Client: The target is an acyl carrier protein from Pseudomonadota.

Target sequence: MSTFMKSLVNRLSFAEKKQEPVEITEASIKLWLVQRMAKQLKIDPADVETDRSFDSYGLDSIVAVQVAGDLEKFLEQRLSPALLFEHRSIDELTRYLASELVTSEA

Starting nanobody: EVQLVESGGGVVQPGRSLRLSCAASGFTISDYIMHWVRQAPGKGLEWIGNIDDEGYIYYNPSLKSLVTISRDDSTNTLYLQMNSLRAEDTAIYYCARQPPDYGGDFYWGKGTLVTVSS

Modelled complex:
């Protein structure tokens, strides 16, 4: 029995049961995206420029798809995997999602 | 044992079409999100598109007019049709499996090389 198979089962059993719903607002969407990009780029969240394009950060195309998938899980809404190609910065994406999912800013 | 084996690559002339296959074993392809991804020499990974576990197909907007993804559930095979090939389409083409909950790791095939050259 491989260590890889045991690790995979454990991740599915424990890590995937996170159920910490966050109030979905324009602000919480933006914060999530800032933190997710900071994690990906291995930089301080304060250094993430929200008006800078994902392409200019050198974001790998497959990573953009993975971020869209993570975002879908966070928002609990079906999202296009092409989302980060169609909305080129955190600010653009946040405005789009807020207009589609949230009618007011908190 | 999970396996993804891409095939159909090779040398093709510019302007031609090519269909790539990804034969899957060890799992049911329609239960997962299945991707096509390519990597040109000296470049990062470029997502081409996917077909999800509900059968919806999505494409990278920059490639949408050039490619078509399909899946044959009876043969457990994913396909990528590429048209009007150009030298910039030279790459290793991979299929990849992603769990439908979007939170899991990608499982990658071995890749198939496509060279577009006159």
């Amino acid at each position: 029995m491989s260590t890889f198979m045991k690790s995979l089962v454990n991740r599915l059993s424990f890590a995937e049961k996170k159920q910490e719903p966050v109030e979905i607002t324009e602000a919480s969407i933006k914060l999530w995206l800032v933190q997710r990009m900071a994690k990906q780029l291995k930089i301080d969240p304060a250094d993430v420029e929200t008006d800078r394009s994902f392409d200019s950060y050198g974001l790998d195309s497959i990573v953009a798809v993975q971020v869209a998938g993570d975002l879908e899980k966070f928002l609990e809404q079906r999202l296009s995997p092409a989302l980060l190609f169609e909305h080129r910065s955190i600010d653009e994406l946040t405005r789009y999602l807020a207009s589609e999912l949230v009618t007011s800013e908190a | 044992e999970v396996q993804l084996v891409e095939s159909g690559g090779g040398v093709v002339q510019p302007g031609r079409s090519l269909r790539l296959s990804c034969a899957a074993s060890g799992f049911t392809i329609s239960d997962y999100i299945m991707h096509w991804v390519r990597q040109a020499p000296g470049k990062g990974l470029e997502w081409i598109g996917n077909i999800d576990d509900e059968g919806y197909i999505y494409y990278n907007p920059s490639l949408k007019s050039l490619v078509t993804i399909s899946r044959d559930d009876s043969t457990n095979t994913l396909y990528l049709q590429m048209n009007s090939l150009r030298a910039e389409d030279t790459a290793i083409y991979y299929c990849a499996r992603q769990p439908p909950d979007y939170g899991g790791d990608f499982y990658w095939g071995k890749g198939t090389l496509v060279t577009v050259s006159s």

Consultant: Every structure and change in binding here is predicted, not measured.

Client: Numbering each chain sequentially, consider binder mutations I to N at position 33 and Y to R at position 102. Do they raise, lower or preserve binding?

Consultant: They raise predicted binding, giving the current lead. In CDR3, Y102 rests against target E72. R102 adds a salt bridge to it and a hydrogen bond to the target's L79 backbone, despite the positive target R78 nearby. Position 33 in CDR1 makes no lasting contact either way, but this trial cannot separate the mutations.

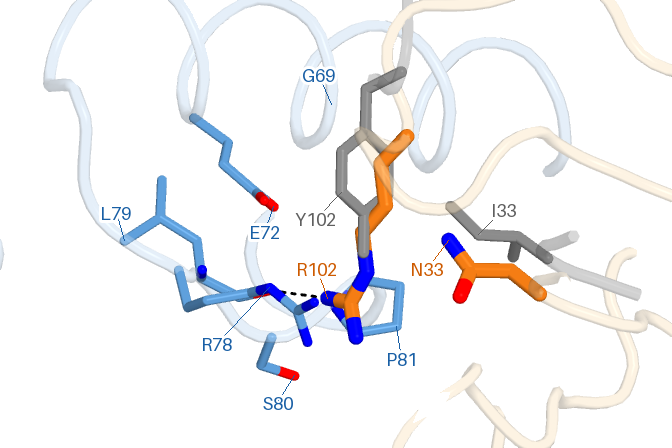
Y to R at position 102 and I to N at position 33 (old gray, new orange), with target E72, R78 and L79 (blue). The close-ups each come from a single predicted structure, whose polar contacts are dashed; the description keeps to bonds found in a majority of the models.

Client: What happens to binding with P to D at position 99?

Consultant: Predicted binding goes up, and the mutation is kept. Neither residue contacts the target steadily. Removing proline may relax CDR3, where G104 gains a backbone hydrogen bond to target D70.

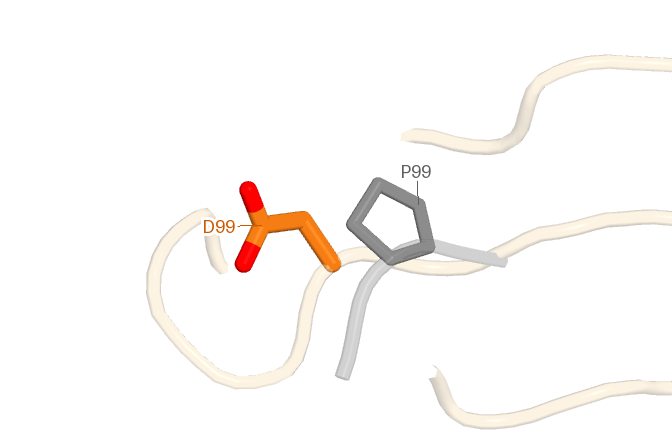
P to D at position 99, with no target residue near enough to draw.

Client: What is your best estimate for N to P at position 50 with F to H at position 106?

Consultant: Binding is predicted to be much weaker, so the current lead stands. Binder N50 lies against target P81, and binder F106 against target I62 and Q66. The variant cannot be placed reliably; proline may distort CDR2, or histidine may suit greasy I62 poorly.

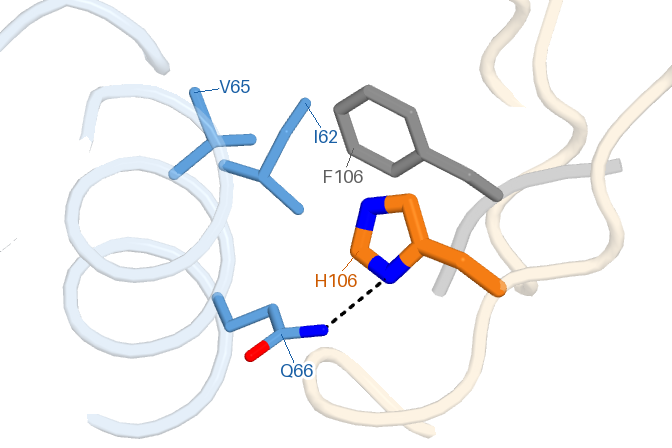
F to H at position 106, with target I62, V65 and Q66.

Client: What would you expect Y to K at position 56 and P to S at position 100 to do to binding?

Consultant: They are expected to strengthen it, so both join the current lead. Neither new residue holds the target, but binder D101 gains a salt bridge to target K73, and framework P61 meets target E86. The benefit may be indirect.

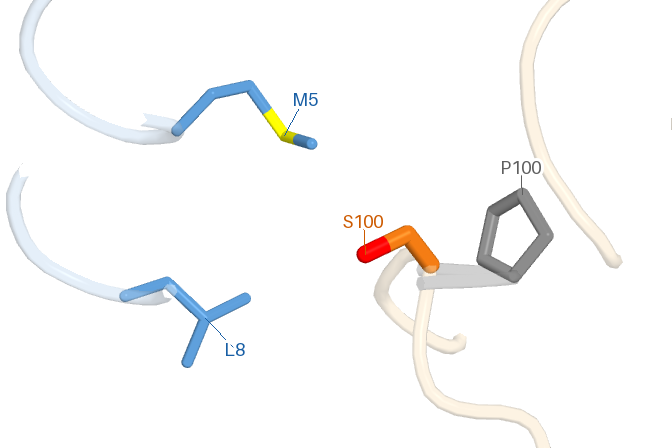
P to S at position 100, old binder overlaid on the new pose, with target M5 and L8.

Client: Would R to W at position 102 be expected to weaken binding relative to the current lead?

Consultant: Yes, far weaker binding is predicted. Tryptophan lies against target E72, K73 and E76, but forfeits the E72 salt bridge and L79 hydrogen bond. Bulk apparently cannot replace them.

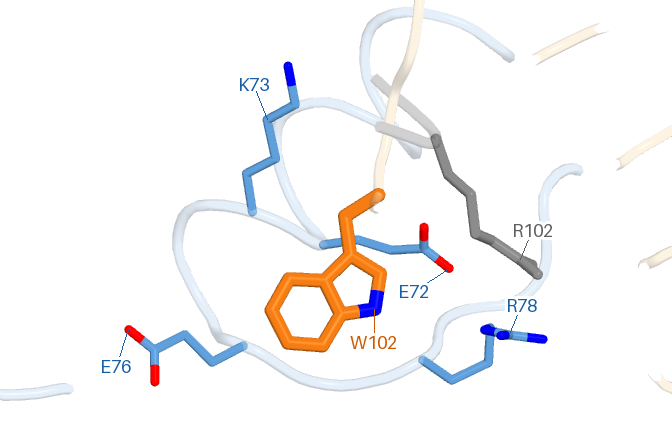
R to W at position 102, old binder overlaid on the new pose, with target E72, K73 and E76.

Client: Consider Y to T at position 58. Does it raise, lower or preserve binding?

Consultant: It lowers predicted binding sharply. In CDR2, Y58 covers target loop residues S80 and P81. Threonine reaches only P81, suggesting that the broad ring matters.

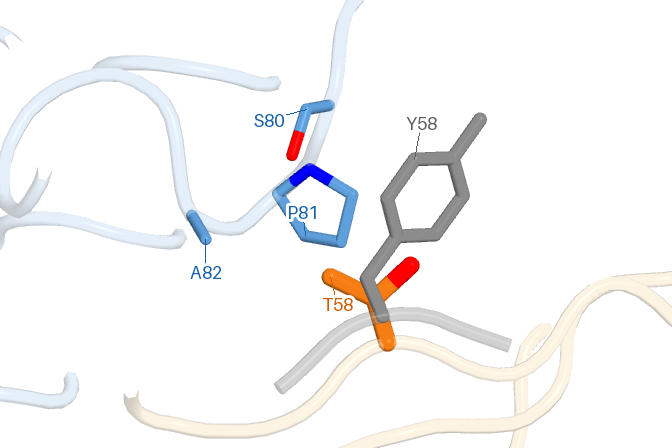
Y to T at position 58, with target S80, P81 and A82.

Client: What happens with R to Y at position 102?

Consultant: Predicted binding goes down. Tyrosine settles against target V65 and P81, without arginine's bonds to E72 and L79. This isolated reversal supports arginine's part in the first gain.

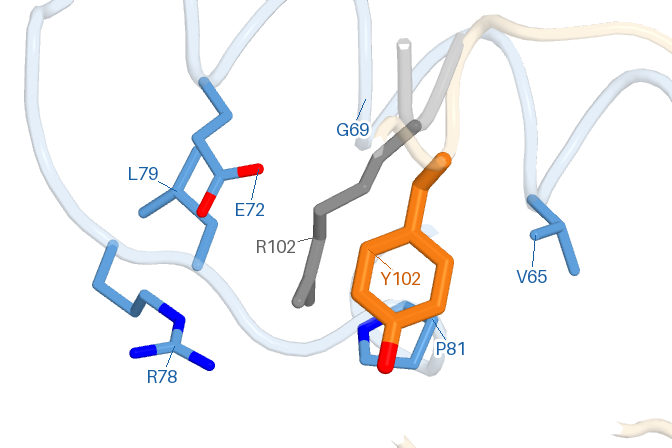
R to Y at position 102, with target V65, E72, L79 and P81.

Client: What is your estimate for S to P at position 100 with R to Y at position 102?

Consultant: Binding weakens, by this computed estimate. Tyrosine makes the same trade, and position 100 has no stable contact either way, so losing arginine could explain it.

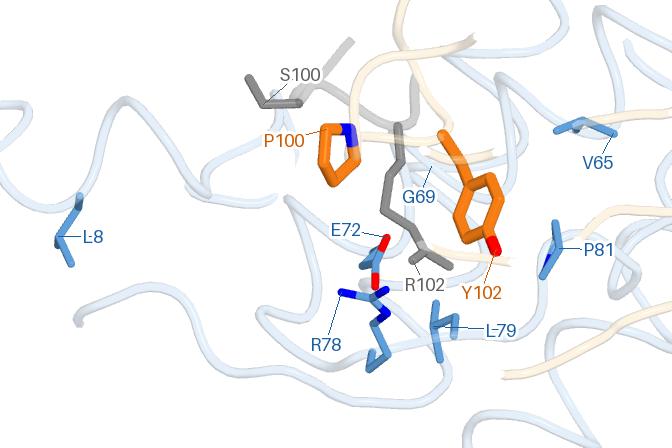
S to P at position 100 and R to Y at position 102, with target V65, E72 and P81.

Client: What would you expect from Y to S at position 58 and G to I at position 103?

Consultant: Predicted binding weakens greatly. Serine only grazes target S80 and P81. Isoleucine presses on target G69, D70 and K73, where glycine makes little contact, and binder D101 loses its salt bridge. Either mutation could be responsible.

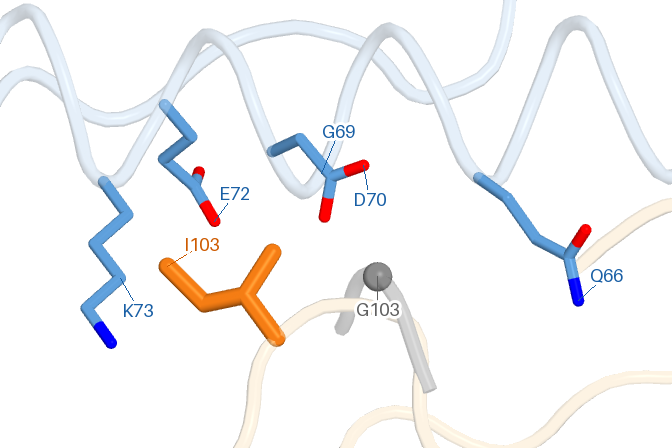
G to I at position 103, with target G69, D70 and K73.

Client: Would one anticipate a drop in predicted binding from Y to N at position 58 with Y to L at position 59?

Consultant: Yes, a large drop is predicted. Asparagine keeps target P81 but loses S80, while either residue at binder position 59 just brushes target A82. The missing Y58 ring is the likelier cause.

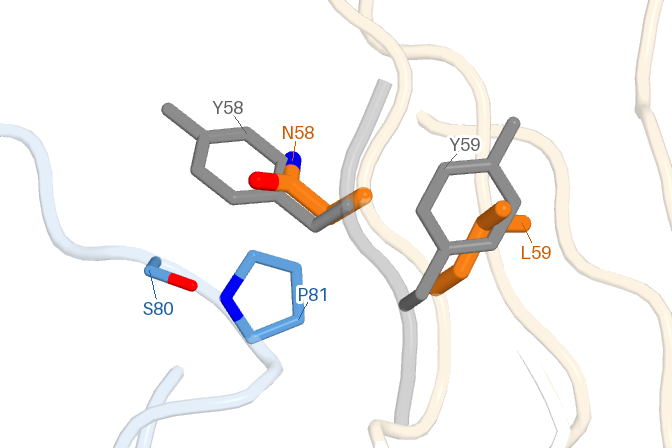
Y to N at position 58 and Y to L at position 59, with target S80 and P81.

Client: Consider R to Y at position 102 with G to H at position 103. Does binding rise, fall or hold?

Consultant: It is predicted to fall steeply. Tyrosine keeps none of arginine's contacts. Histidine leans on target K73, perhaps displacing binder D101, whose salt bridge disappears.

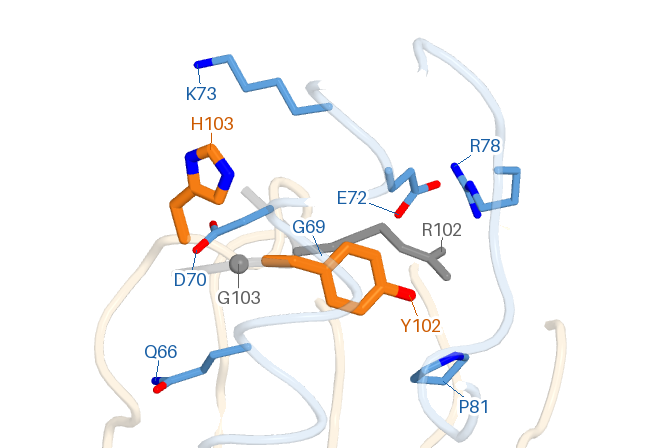
R to Y at position 102 and G to H at position 103, with target E72 and K73.

Client: What happens with D to T at position 99 and R to Y at position 102?

Consultant: Predicted binding drops greatly. Tyrosine touches target E72 and K73 but cannot form a salt bridge. Binder position 99 still has no steady partner, so any added cost is probably indirect.

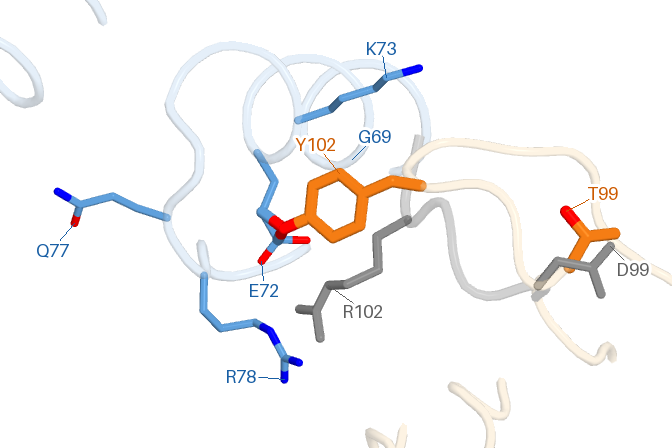
D to T at position 99 and R to Y at position 102, old binder overlaid on the new pose, with target E72 and K73.

Client: What is your estimate for G to Q at position 103 with F to M at position 106?

Consultant: Modelled binding is far weaker. Methionine retains phenylalanine's contact with target I62. Glutamine skims target G69, D70 and K73, and binder D101 again loses its salt bridge, suggesting that a side chain at 103 disturbs the loop.

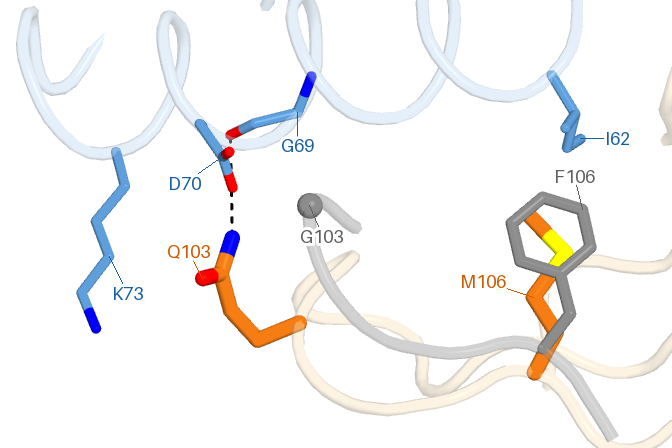
G to Q at position 103 and F to M at position 106, old binder overlaid on the new pose, with target I62, D70 and K73.

Client: What would you expect from D to Q at position 52 and D to I at position 105?

Consultant: Much weaker binding is expected. Neutral glutamine gives up binder D52's salt bridge from CDR2 to target R78, a plausible cause. Isoleucine in CDR3 also loses aspartate's faint contact with target Q66.

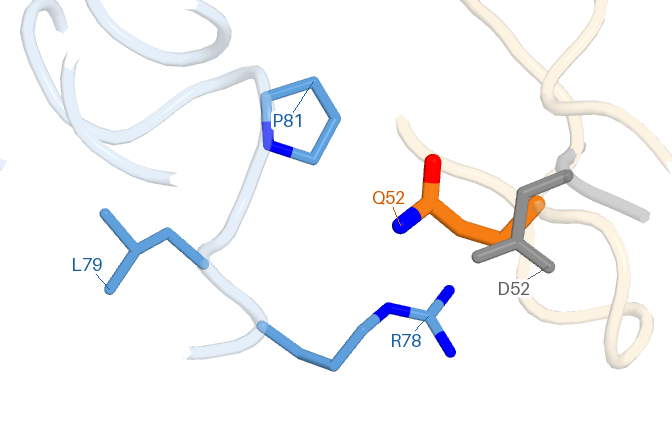
D to Q at position 52, with target R78, L79 and P81.

Client: Would H to I at position 35 with R to W at position 102 be expected to weaken binding?

Consultant: Yes, far weaker binding is predicted, with no dependable model of the complex. In CDR1, H35 only brushes target V65, and the tryptophan mutation is already costly alone.

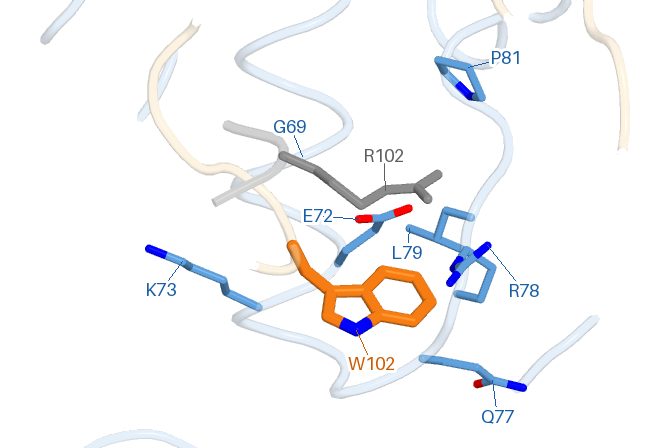
R to W at position 102, with target E72, R78 and L79.

Client: Consider N to I at position 33 with S to P at position 100. Do they raise, lower or preserve binding?

Consultant: They lower predicted binding greatly, which their own contacts do not explain. Position 33 still has no steady partner, and proline adds only a glancing touch on target R78.

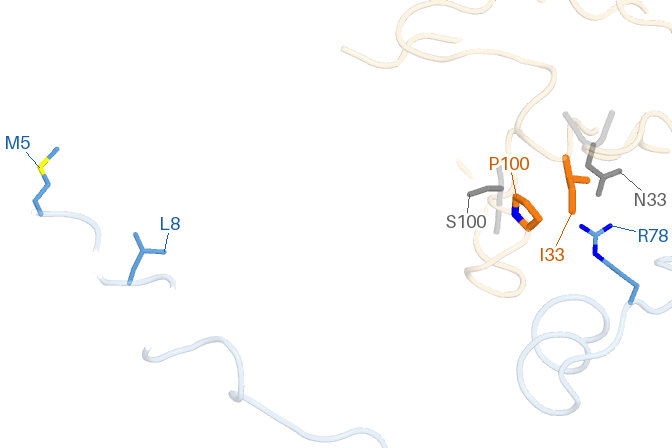
N to I at position 33 and S to P at position 100, with target M5, L8 and R78.

Client: What happens with D to N at position 101?

Consultant: Predicted binding falls sharply. Asparagine is similar in size but uncharged, and loses the salt bridge to target K73. That attraction apparently outweighs aspartate's repulsion from target D70.

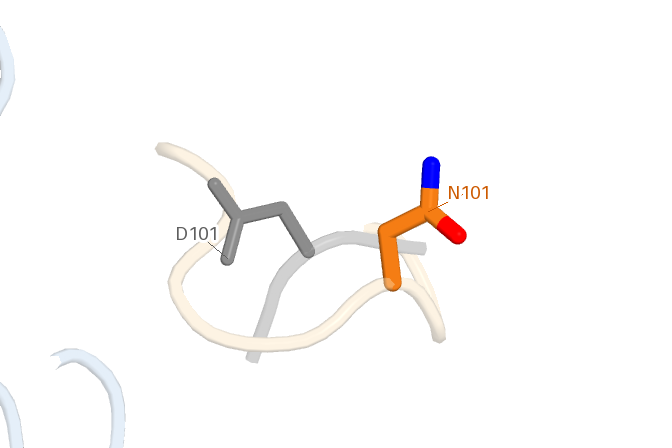
D to N at position 101, old binder overlaid on the new pose, with no target residue near enough to draw.

Client: Which design is best overall?

Consultant: The fourth trial's, with far better predicted binding than the start. It carries N33, K56, D99, S100 and R102.

Final sequence: EVQLVESGGGVVQPGRSLRLSCAASGFTISDYNMHWVRQAPGKGLEWIGNIDDEGKIYYNPSLKSLVTISRDDSTNTLYLQMNSLRAEDTAIYYCARQDSDRGGDFYWGKGTLVTVSS

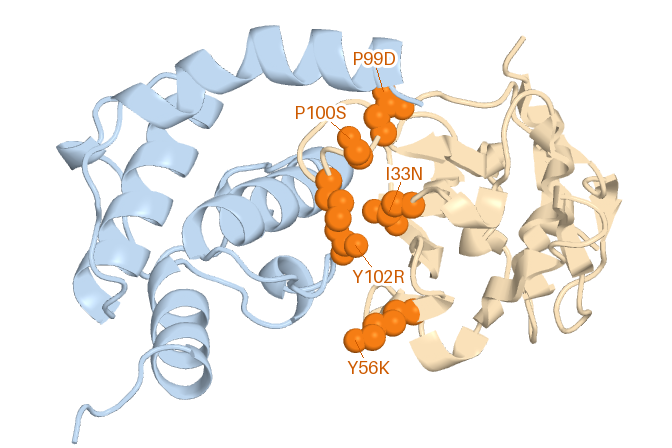
The final complex, target pale blue and binder pale orange, with changed side chains as orange spheres.

Client: What does this target want from a binder?

Consultant: The predictions favor complementary charges: binder R102 for target E72 and the L79 backbone, binder D101 for target K73, and binder D52, D53 and E54 around target R78. They also favor a broad ring at binder position 58 over target S80 and P81. Hydrophobic binder residues V37, L45, W47, F106 and W108 surround target I62, with W47 also reaching target V65, P81 and F85, though none is tested alone.

The predictions disfavor aromatics at binder position 102, small residues at 58 and neutralizing 101. Keeping D99 is favored too, as, less certainly, is keeping N33, S100 and G103, which may shape the binder's loops.